Minibinder designs against a Pseudomonas syringae group polyamine ABC transporter ATP-binding protein

Target sequence: MFAAGFIGNYNLLEAEDATRLMQRPITSRIAIRPESIQLSLTGELEGEVRSHSLLGNVIRYRIQARGVELVVDVLNRSADDLHPDGRRVTLNIEPSALCALN

Starting binder, the first template: HDIVLDGNTLTYHEEFTEDGNTYVVDLTGTKDDDRKSLDMVFTMNGEEFEAFISGPARSESARLLAEEMAAELEKISPRLADIFRRAFELLRNN

Here is the predicted structure of the unmutated complex.
């Protein structure tokens, strides 16, 4: 018996949404993997947890940030790591996490 | 067996024998129009796999991402990859 596997999980954003999210010009559609989005203690990209799912050793959040709904996958290291629905959180998305699709 | 699409939910079940082994495949797919997301979960002989896109499912970009997902599935089972391709097209175009 094997744990659940992930074969391809993506946030797909139009250029306009990506520009608003990243606050810099983005001219193409982009894909961002949910596990490439980090929850951090510091930063300027704030969001609100809309819902979550527990997927074994991963917590999958749906987070609204700057008018964009993002799926964020975070390792579930302990029961105390869960951010409940409604929690305001800070996100970090490195520019290298953005994959241009055009 | 045929893939069943009912609104924004897709299901598929198949049992088959290949190389003397019996395989049981279950697939459930869900499209959420409000969140603009598409999620498909497969089980083959107790092992579970997921493919998920949040964003515009009908775009060419989504089709290209789905082809990348199918390629990963091909490494596991060509039959799963074929099921995924057919299911993805049905669900995203609904």
């Amino acid at each position: 018996m094997f744990a659940a596997g992930f074969i391809g999980n993506y946030n797909l954003l139009e250029a306009e949404d990506a520009t608003r999210l990243m606050q810099r010009p983005i001219t193409s559609r982009i894909a961002i993997r949910p596990e490439s989005i980090q929850l951090s203690l510091t930063g300027e990209l704030e969001g609100e947890v809309r819902s979550h799912s527990l997927l074994g050793n991963v917590i999958r959040y749906r987070i609204q940030a700057r008018g964009v709904e993002l799926v964020v996958d975070v390792l579930n290291r302990s029961a105390d790591d869960l951010h409940p629905d409604g929690r305001r959180v800070t996100l970090n998305i490195e520019p290298s996490a953005l994959c241009a699709l055009n | 067996h045929d893939i069943v699409l009912d609104g924004n939910t897709l299901t598929y079940h198949e049992e088959f024998t290949e190389d003397g082994n019996t395989y049981v495949v279950d697939l459930t797919g869900t499209k959420d129009d409000d969140r603009k997301s598409l999620d498909m979960v497969f089980t083959m002989n107790g092992e579970e796999f997921e493919a998920f896109i949040s964003g515009p499912a009908r775009s060419e970009s989504a089709r290209l991402l789905a082809e990348e997902m199918a390629a990963e599935l091909e490494k596991i089972s060509p039959r799963l990859a074929d099921i995924f391709r057919r299911a993805f097209e049905l669900l995203r175009n609904n």

All structures and changes in binding described here were predicted by computation, and none was checked by measurement.

1. Phe42Asn, Phe49Leu and Ala51Val left the binder's predicted hold looser than the template's. In binder strand 5, Phe49 had packed against target Ile7 and Ala51 had grazed target Ile7, Gly8 and Asn9, while Phe42 in strand 4 had no stable contact. The mutant could not be placed reliably, so the cause stayed open.

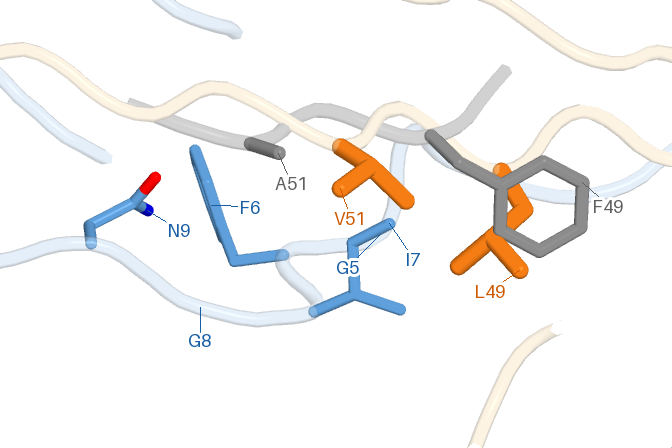
Phe49Leu and Ala51Val overlaid on the template's pose near target Ile7, Gly8 and Asn9, with old side chains gray, new ones orange and target residues blue. Each close-up shows one of several predicted models, with close polar atoms joined by dashes; the discussion ignores those that don't recur across predictions.

2. When Glu47Gln and Ala51Lys were introduced, the modelled complex was much weaker. Binder Glu47, in strand 5, had made no lasting contact. No dependable pose emerged, but a long, charged lysine may have fitted poorly where alanine had lain near the target's strand.

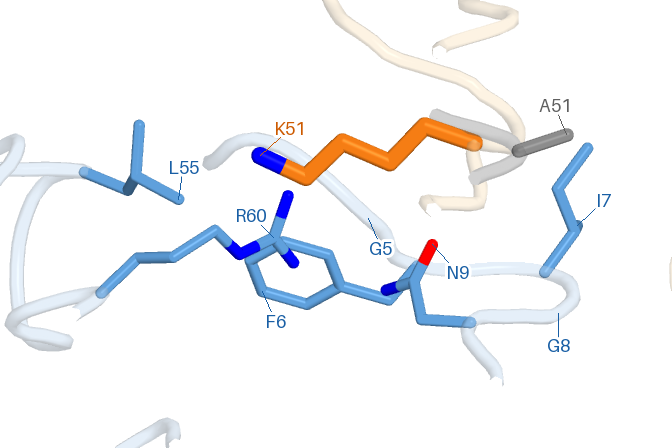
Ala51Lys overlaid on the template's pose near target Ile7, Gly8 and Asn9.

3. Assessed with Phe52Val and Met69Gln, the binder was predicted to underperform the template. Its Phe52 had formed backbone hydrogen bonds with target Gly8, Asn9 and Tyr10 and packed on Asn9 and Val71. Met69, in the binder's helix, had rested on target Gly8 and Tyr10. The mutant's placement was uncertain, though either swap could have cost hydrophobic packing.

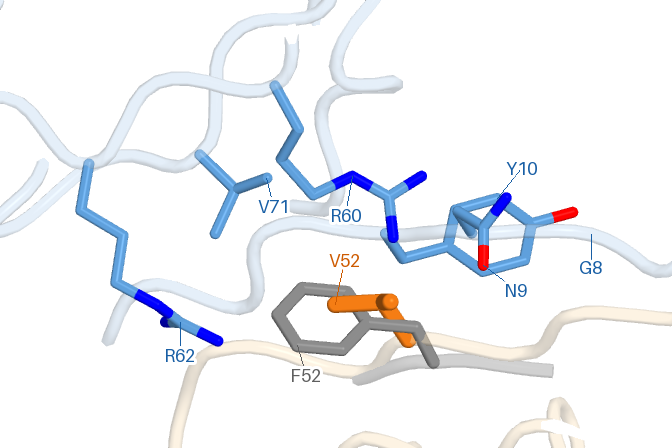
Phe52Val with target Gly8, Asn9, Tyr10 and Val71.

4. Compared with the template, the mutant carrying Lys31Arg, Asp32Ser and Glu47Lys showed a loss of predicted affinity. None of these binder positions, in strands 3 and 5, had touched the target consistently, and no trustworthy pose resulted. The contacts did not explain the loss.

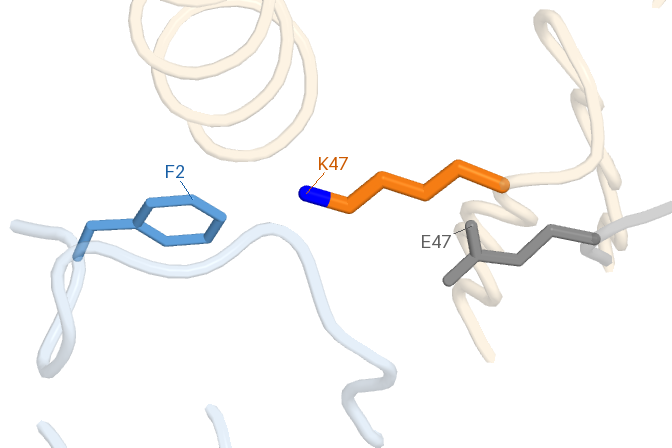
Glu47Lys with target Phe2.

5. With the template as the baseline, Glu50Ser and Leu65Asp sharply lowered predicted affinity. Binder Glu50 had formed a salt bridge with target Arg60, and helix residue Leu65 had packed against target Tyr10, Ala31 and Leu101. The pose was unresolved, but a carboxylate would probably be costly to bury in that hydrophobic patch.

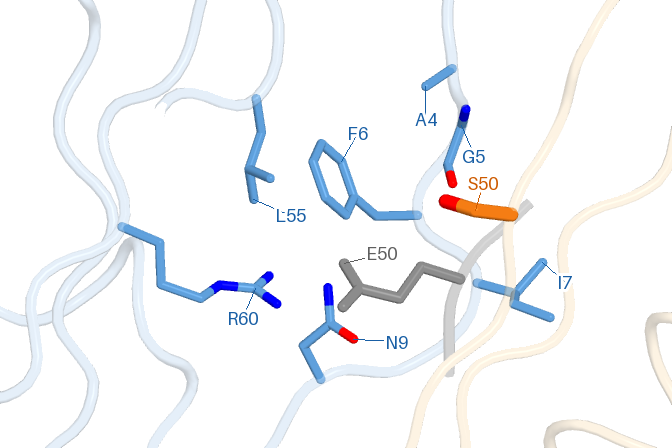
Glu50Ser overlaid on the template's pose near target Ile7, Asn9 and Arg60.

6. With Glu50Met and Glu60Ala, predicted binding suffered. Methionine could not keep the salt bridge to target Arg60, while Glu60 in the binder's helix had no regular partner on the target. Without a credible pose or a separate test, the loss could not be pinned on that bridge.

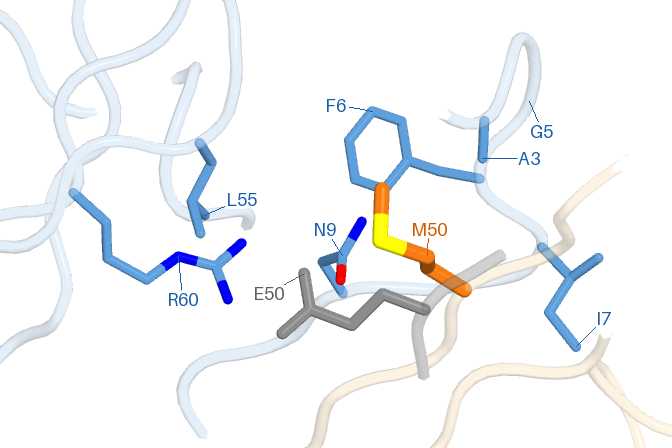
Glu50Met with target Ile7, Asn9 and Arg60.

7. Glu48Asp and Glu60Asp left the predicted hold about as it was. Binder Glu48 had only brushed target Ala3, Ala4 and Gly5, whereas Asp48 packed on Phe2 and paired its backbone with Gly5. Binder position 60 stayed out of contact, and binder Arg35 lost its packing and like-charge proximity to target Arg62. These changes brought no net benefit, and the starting design remained the template.

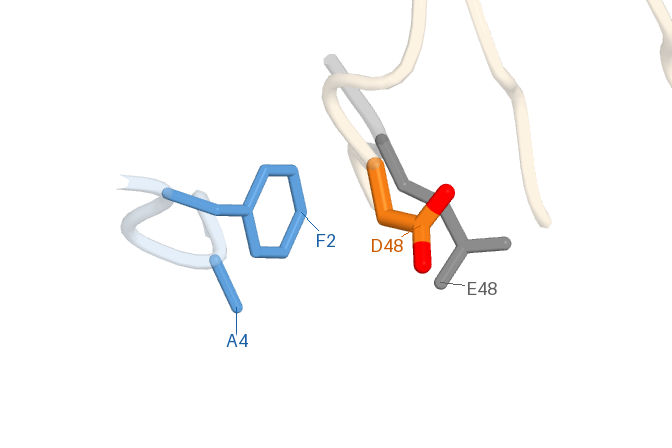
Glu48Asp with target Phe2 and Ala4.

8. When Ser54Ile and Ala62Tyr were introduced, the computed complex was far weaker. Binder Ser54 had paired its backbone with target Tyr10 and Leu12 and packed on Asn11, while helix residue Ala62 had just reached target Leu12. No convincing pose was found. Tyrosine may have been too bulky for the space alanine occupied, although isoleucine could also have contributed.

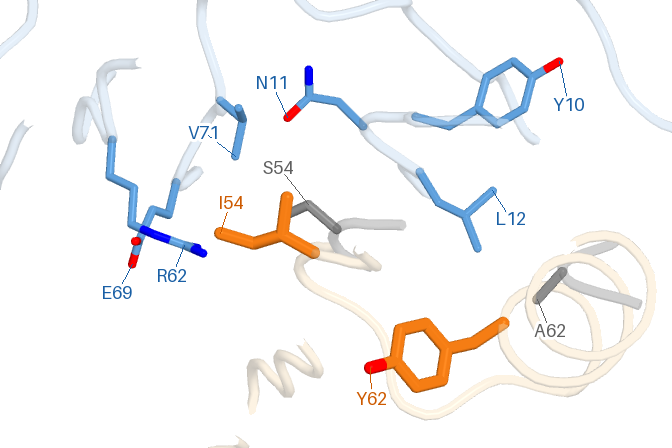
Ser54Ile and Ala62Tyr with target Tyr10, Asn11 and Leu12.

9. Assessed with Glu47Leu and Glu72Met, the binder fell short of the template in predicted binding. Its Glu47 had lacked a stable contact, and helix residue Glu72 had only skimmed target Ile7. These sparse contacts and an uncertain new pose offered no explanation.

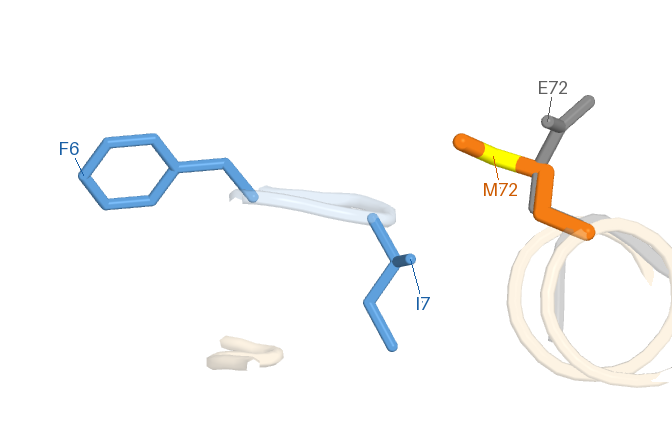
Glu72Met overlaid on the template's pose near target Phe6 and Ile7.

10. Relative to the template, the mutant carrying Phe52Leu and Ser59Asn lost predicted affinity. Binder Ser59, in a loop, had lightly touched target Leu12 and Arg29. The pose was again unreliable, but the result suggested that leucine, though hydrophobic, might not replace the flat ring against target Asn9 and Val71.

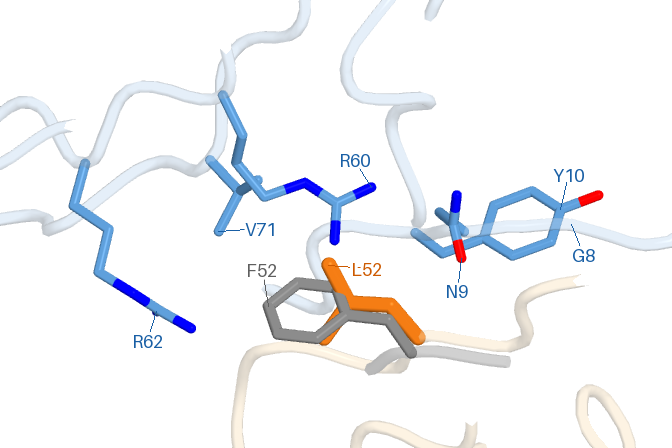
Phe52Leu with target Asn9, Tyr10 and Val71.

11. Against the template, Phe49Tyr, Ser54Tyr and Pro56Asn raised predicted affinity. Binder Tyr49 kept the packing on target Ile7 and added Ala4. Tyr54 preserved the backbone pairing with target Tyr10 and Leu12 and exchanged packing on Asn11 for Glu69 and Val71, also hydrogen bonding to Glu69. A long ring with a polar tip plausibly suited this mixed surface. In the following loop, Asn56 only grazed target Leu12, where proline had packed on Leu12 and Glu14. No swap was isolated, and all three entered the template.

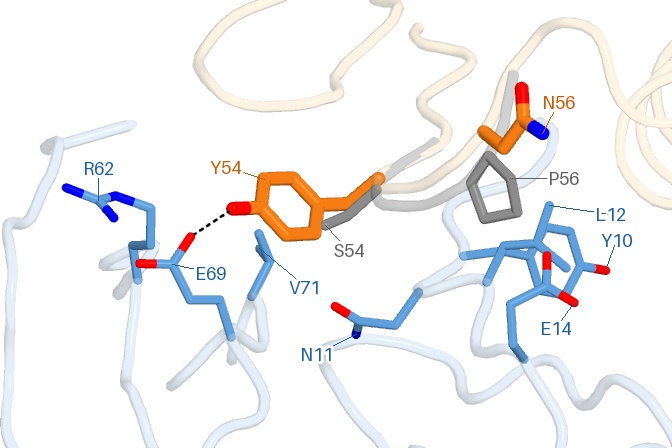
Ser54Tyr and Pro56Asn with target Leu12, Glu14, Glu69 and Val71.

12. With Glu50Lys and Ala51Leu, predicted binding improved greatly. Binder position 50 gave up its packing on target Phe6 and its salt bridge to Arg60, and its backbone partners shifted from Gly5 and Ile7 to Phe6 and Gly8. Leu51 packed on target Tyr10, where alanine had merely brushed Gly8 and Asn9.

Nearby, binder Glu48 gained backbone pairing with target Phe6, Tyr49 gained packing on Phe6, and Phe52 reached Arg60 while losing its hydrogen bond to Asn9. Binder Tyr49 and Met69 both left target Ile7. The rearranged strand pairing and leucine's hydrophobic contact may together have outweighed the lost salt bridge. Both swaps were carried into the template.

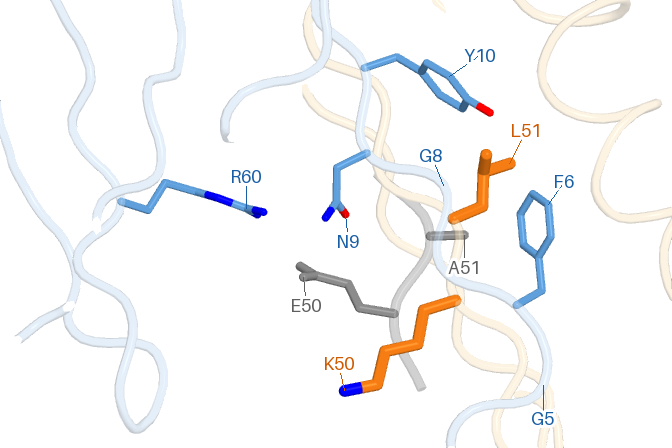
Glu50Lys and Ala51Leu with target Phe6, Gly8, Tyr10 and Arg60.

13. Leu51Phe and Met69Leu loosened the predicted hold relative to the new template. Binder positions 51 and 69 still packed on target Tyr10 and Phe6, respectively. Binder Glu47 gained a hydrogen bond to the backbone of target Gly5 and Leu65 reached target Leu12, but Glu48 lost its backbone pairing with Gly5. The altered side-chain shapes may have disturbed the strand's fit.

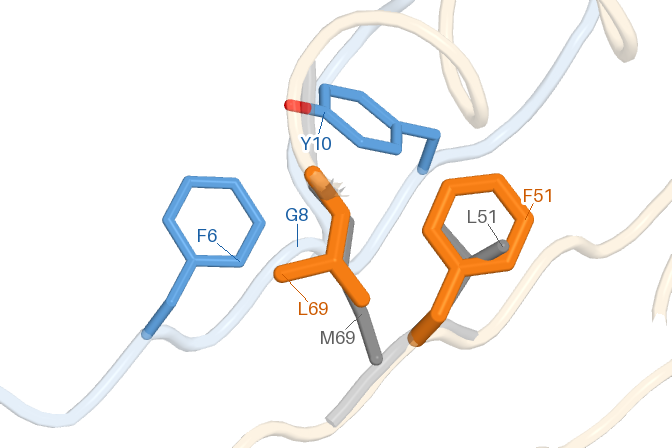
Leu51Phe and Met69Leu with target Phe6, Gly8 and Tyr10.

14. When Arg35Glu and Phe52Val were introduced, the modelled complex was much weaker. In a binder loop, Glu35 replaced the like-charge encounter with target Arg62 by a salt bridge, a backbone hydrogen bond and packing. Val52 kept its backbone pairing and its contact with target Asn9 but no longer reached Arg60 or Val71.

Binder Tyr54 lost its packing on target Arg62 and its hydrogen bond to Glu69, engaging Pro34 and Arg60 instead. Binder Lys50 picked up target Ile7, while Glu48 lost its pairing with Gly5. The missing ring and altered Tyr54 contacts probably cost more than the new charge pair returned.

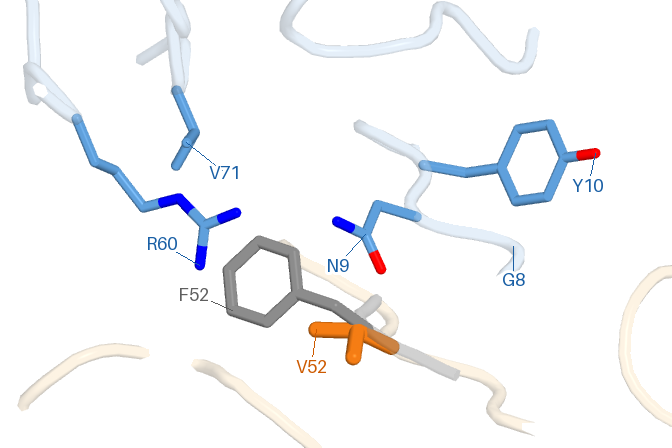
Phe52Val with target Asn9, Arg60 and Val71.

15. Assessed with Tyr49Leu and Ala62Pro, the binder was predicted to fall far behind the template. Its Tyr49 had packed on target Gly5 and Phe6, and Ala62 had lain at the edge of target Leu12. The mutant had no well-defined pose. Leucine removed an aromatic surface, and proline, lacking a backbone NH, could have distorted the helix.

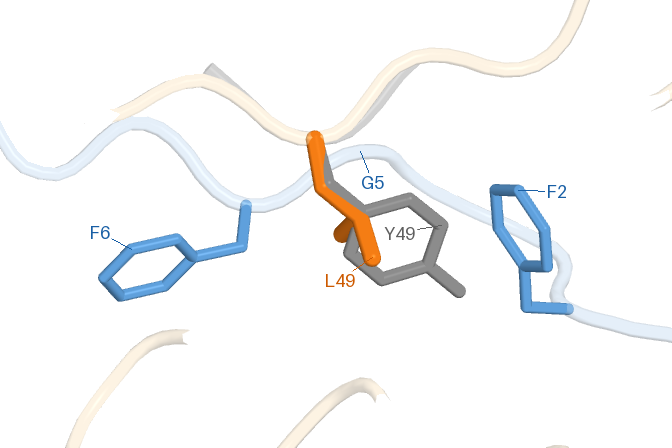
Tyr49Leu with target Phe2, Gly5 and Phe6.

16. Compared with the template, the mutant carrying Tyr49Met and Ser59Gly showed lower predicted affinity. Binder Met49 packed on target Phe2 and Phe6 instead of Gly5 and Phe6, and Gly59 lost serine's faint contact with target Leu12. Binder Phe42, Glu47 and Ile76 also gained packing on target Phe2. This apparently did not offset the lost ring or a more flexible loop.

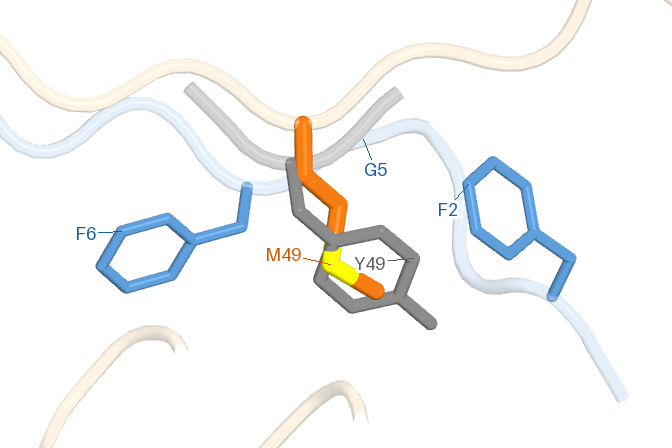
Tyr49Met with target Phe2, Gly5 and Phe6.

17. With the template as the baseline, Tyr49Arg, Phe52Ser and Leu65Asp greatly lowered predicted affinity. The mutant could not be positioned with any certainty. Polar or charged groups had replaced the binder's packing against target Phe6, Val71 and Tyr10, respectively, which probably undermined both strand and helix contacts.

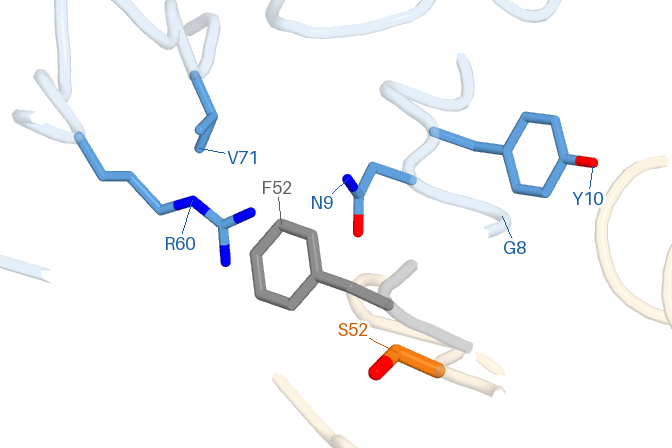
Phe52Ser overlaid on the template's pose near target Asn9, Arg60 and Val71.

The best design was mutant 12, which carried Phe49Tyr, Glu50Lys, Ala51Leu, Ser54Tyr and Pro56Asn. It was predicted to bind far better than the starting design, and its interface was modelled with confidence.

Final binder: HDIVLDGNTLTYHEEFTEDGNTYVVDLTGTKDDDRKSLDMVFTMNGEEYKLFIYGNARSESARLLAEEMAAELEKISPRLADIFRRAFELLRNN

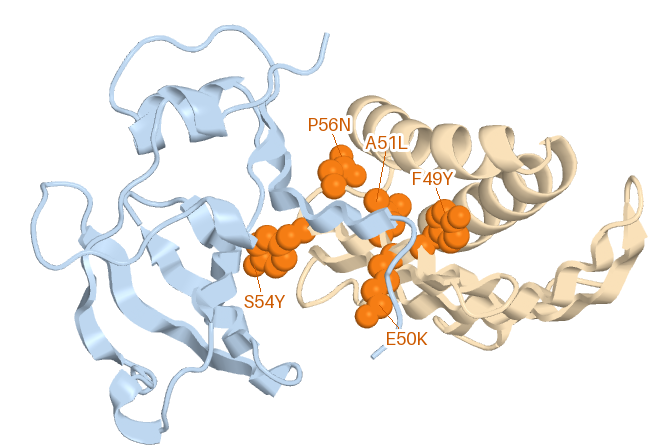
The whole final complex, with the target pale blue, the binder pale orange and side chains that differ from the start as orange spheres.

For this target, the predictions favored a binder strand pairing through the backbones of positions 48, 50, 52 and 54 with the target stretch from Gly5 to Leu12. Along that strand they favored an aromatic at 49 against target Phe6, leucine at 51 against Tyr10, phenylalanine at 52 against Asn9, Arg60 and Val71, and tyrosine at 54 reaching Glu69. Lysine served at 50 alongside Leu51, so a salt bridge to target Arg60 appeared dispensable.

Binder Ile53 and Ser61 covered target Leu12, and hydrophobic Leu65 lay against target Tyr10, Ala31 and Leu101. Binder Glu68, Met69 and Glu72 packed on target Phe6, with Glu68 also hydrogen bonding to Tyr10.

The predictions argued against losing the rings at binder positions 49 and 52, or placing valine, lysine or phenylalanine at 51, tyrosine or proline at 62, aspartate at 65, or glutamine or leucine at 69. Every mutant combined swaps, so these preferences remained inferences, best supported for Phe52, whose every replacement accompanied weaker predicted binding.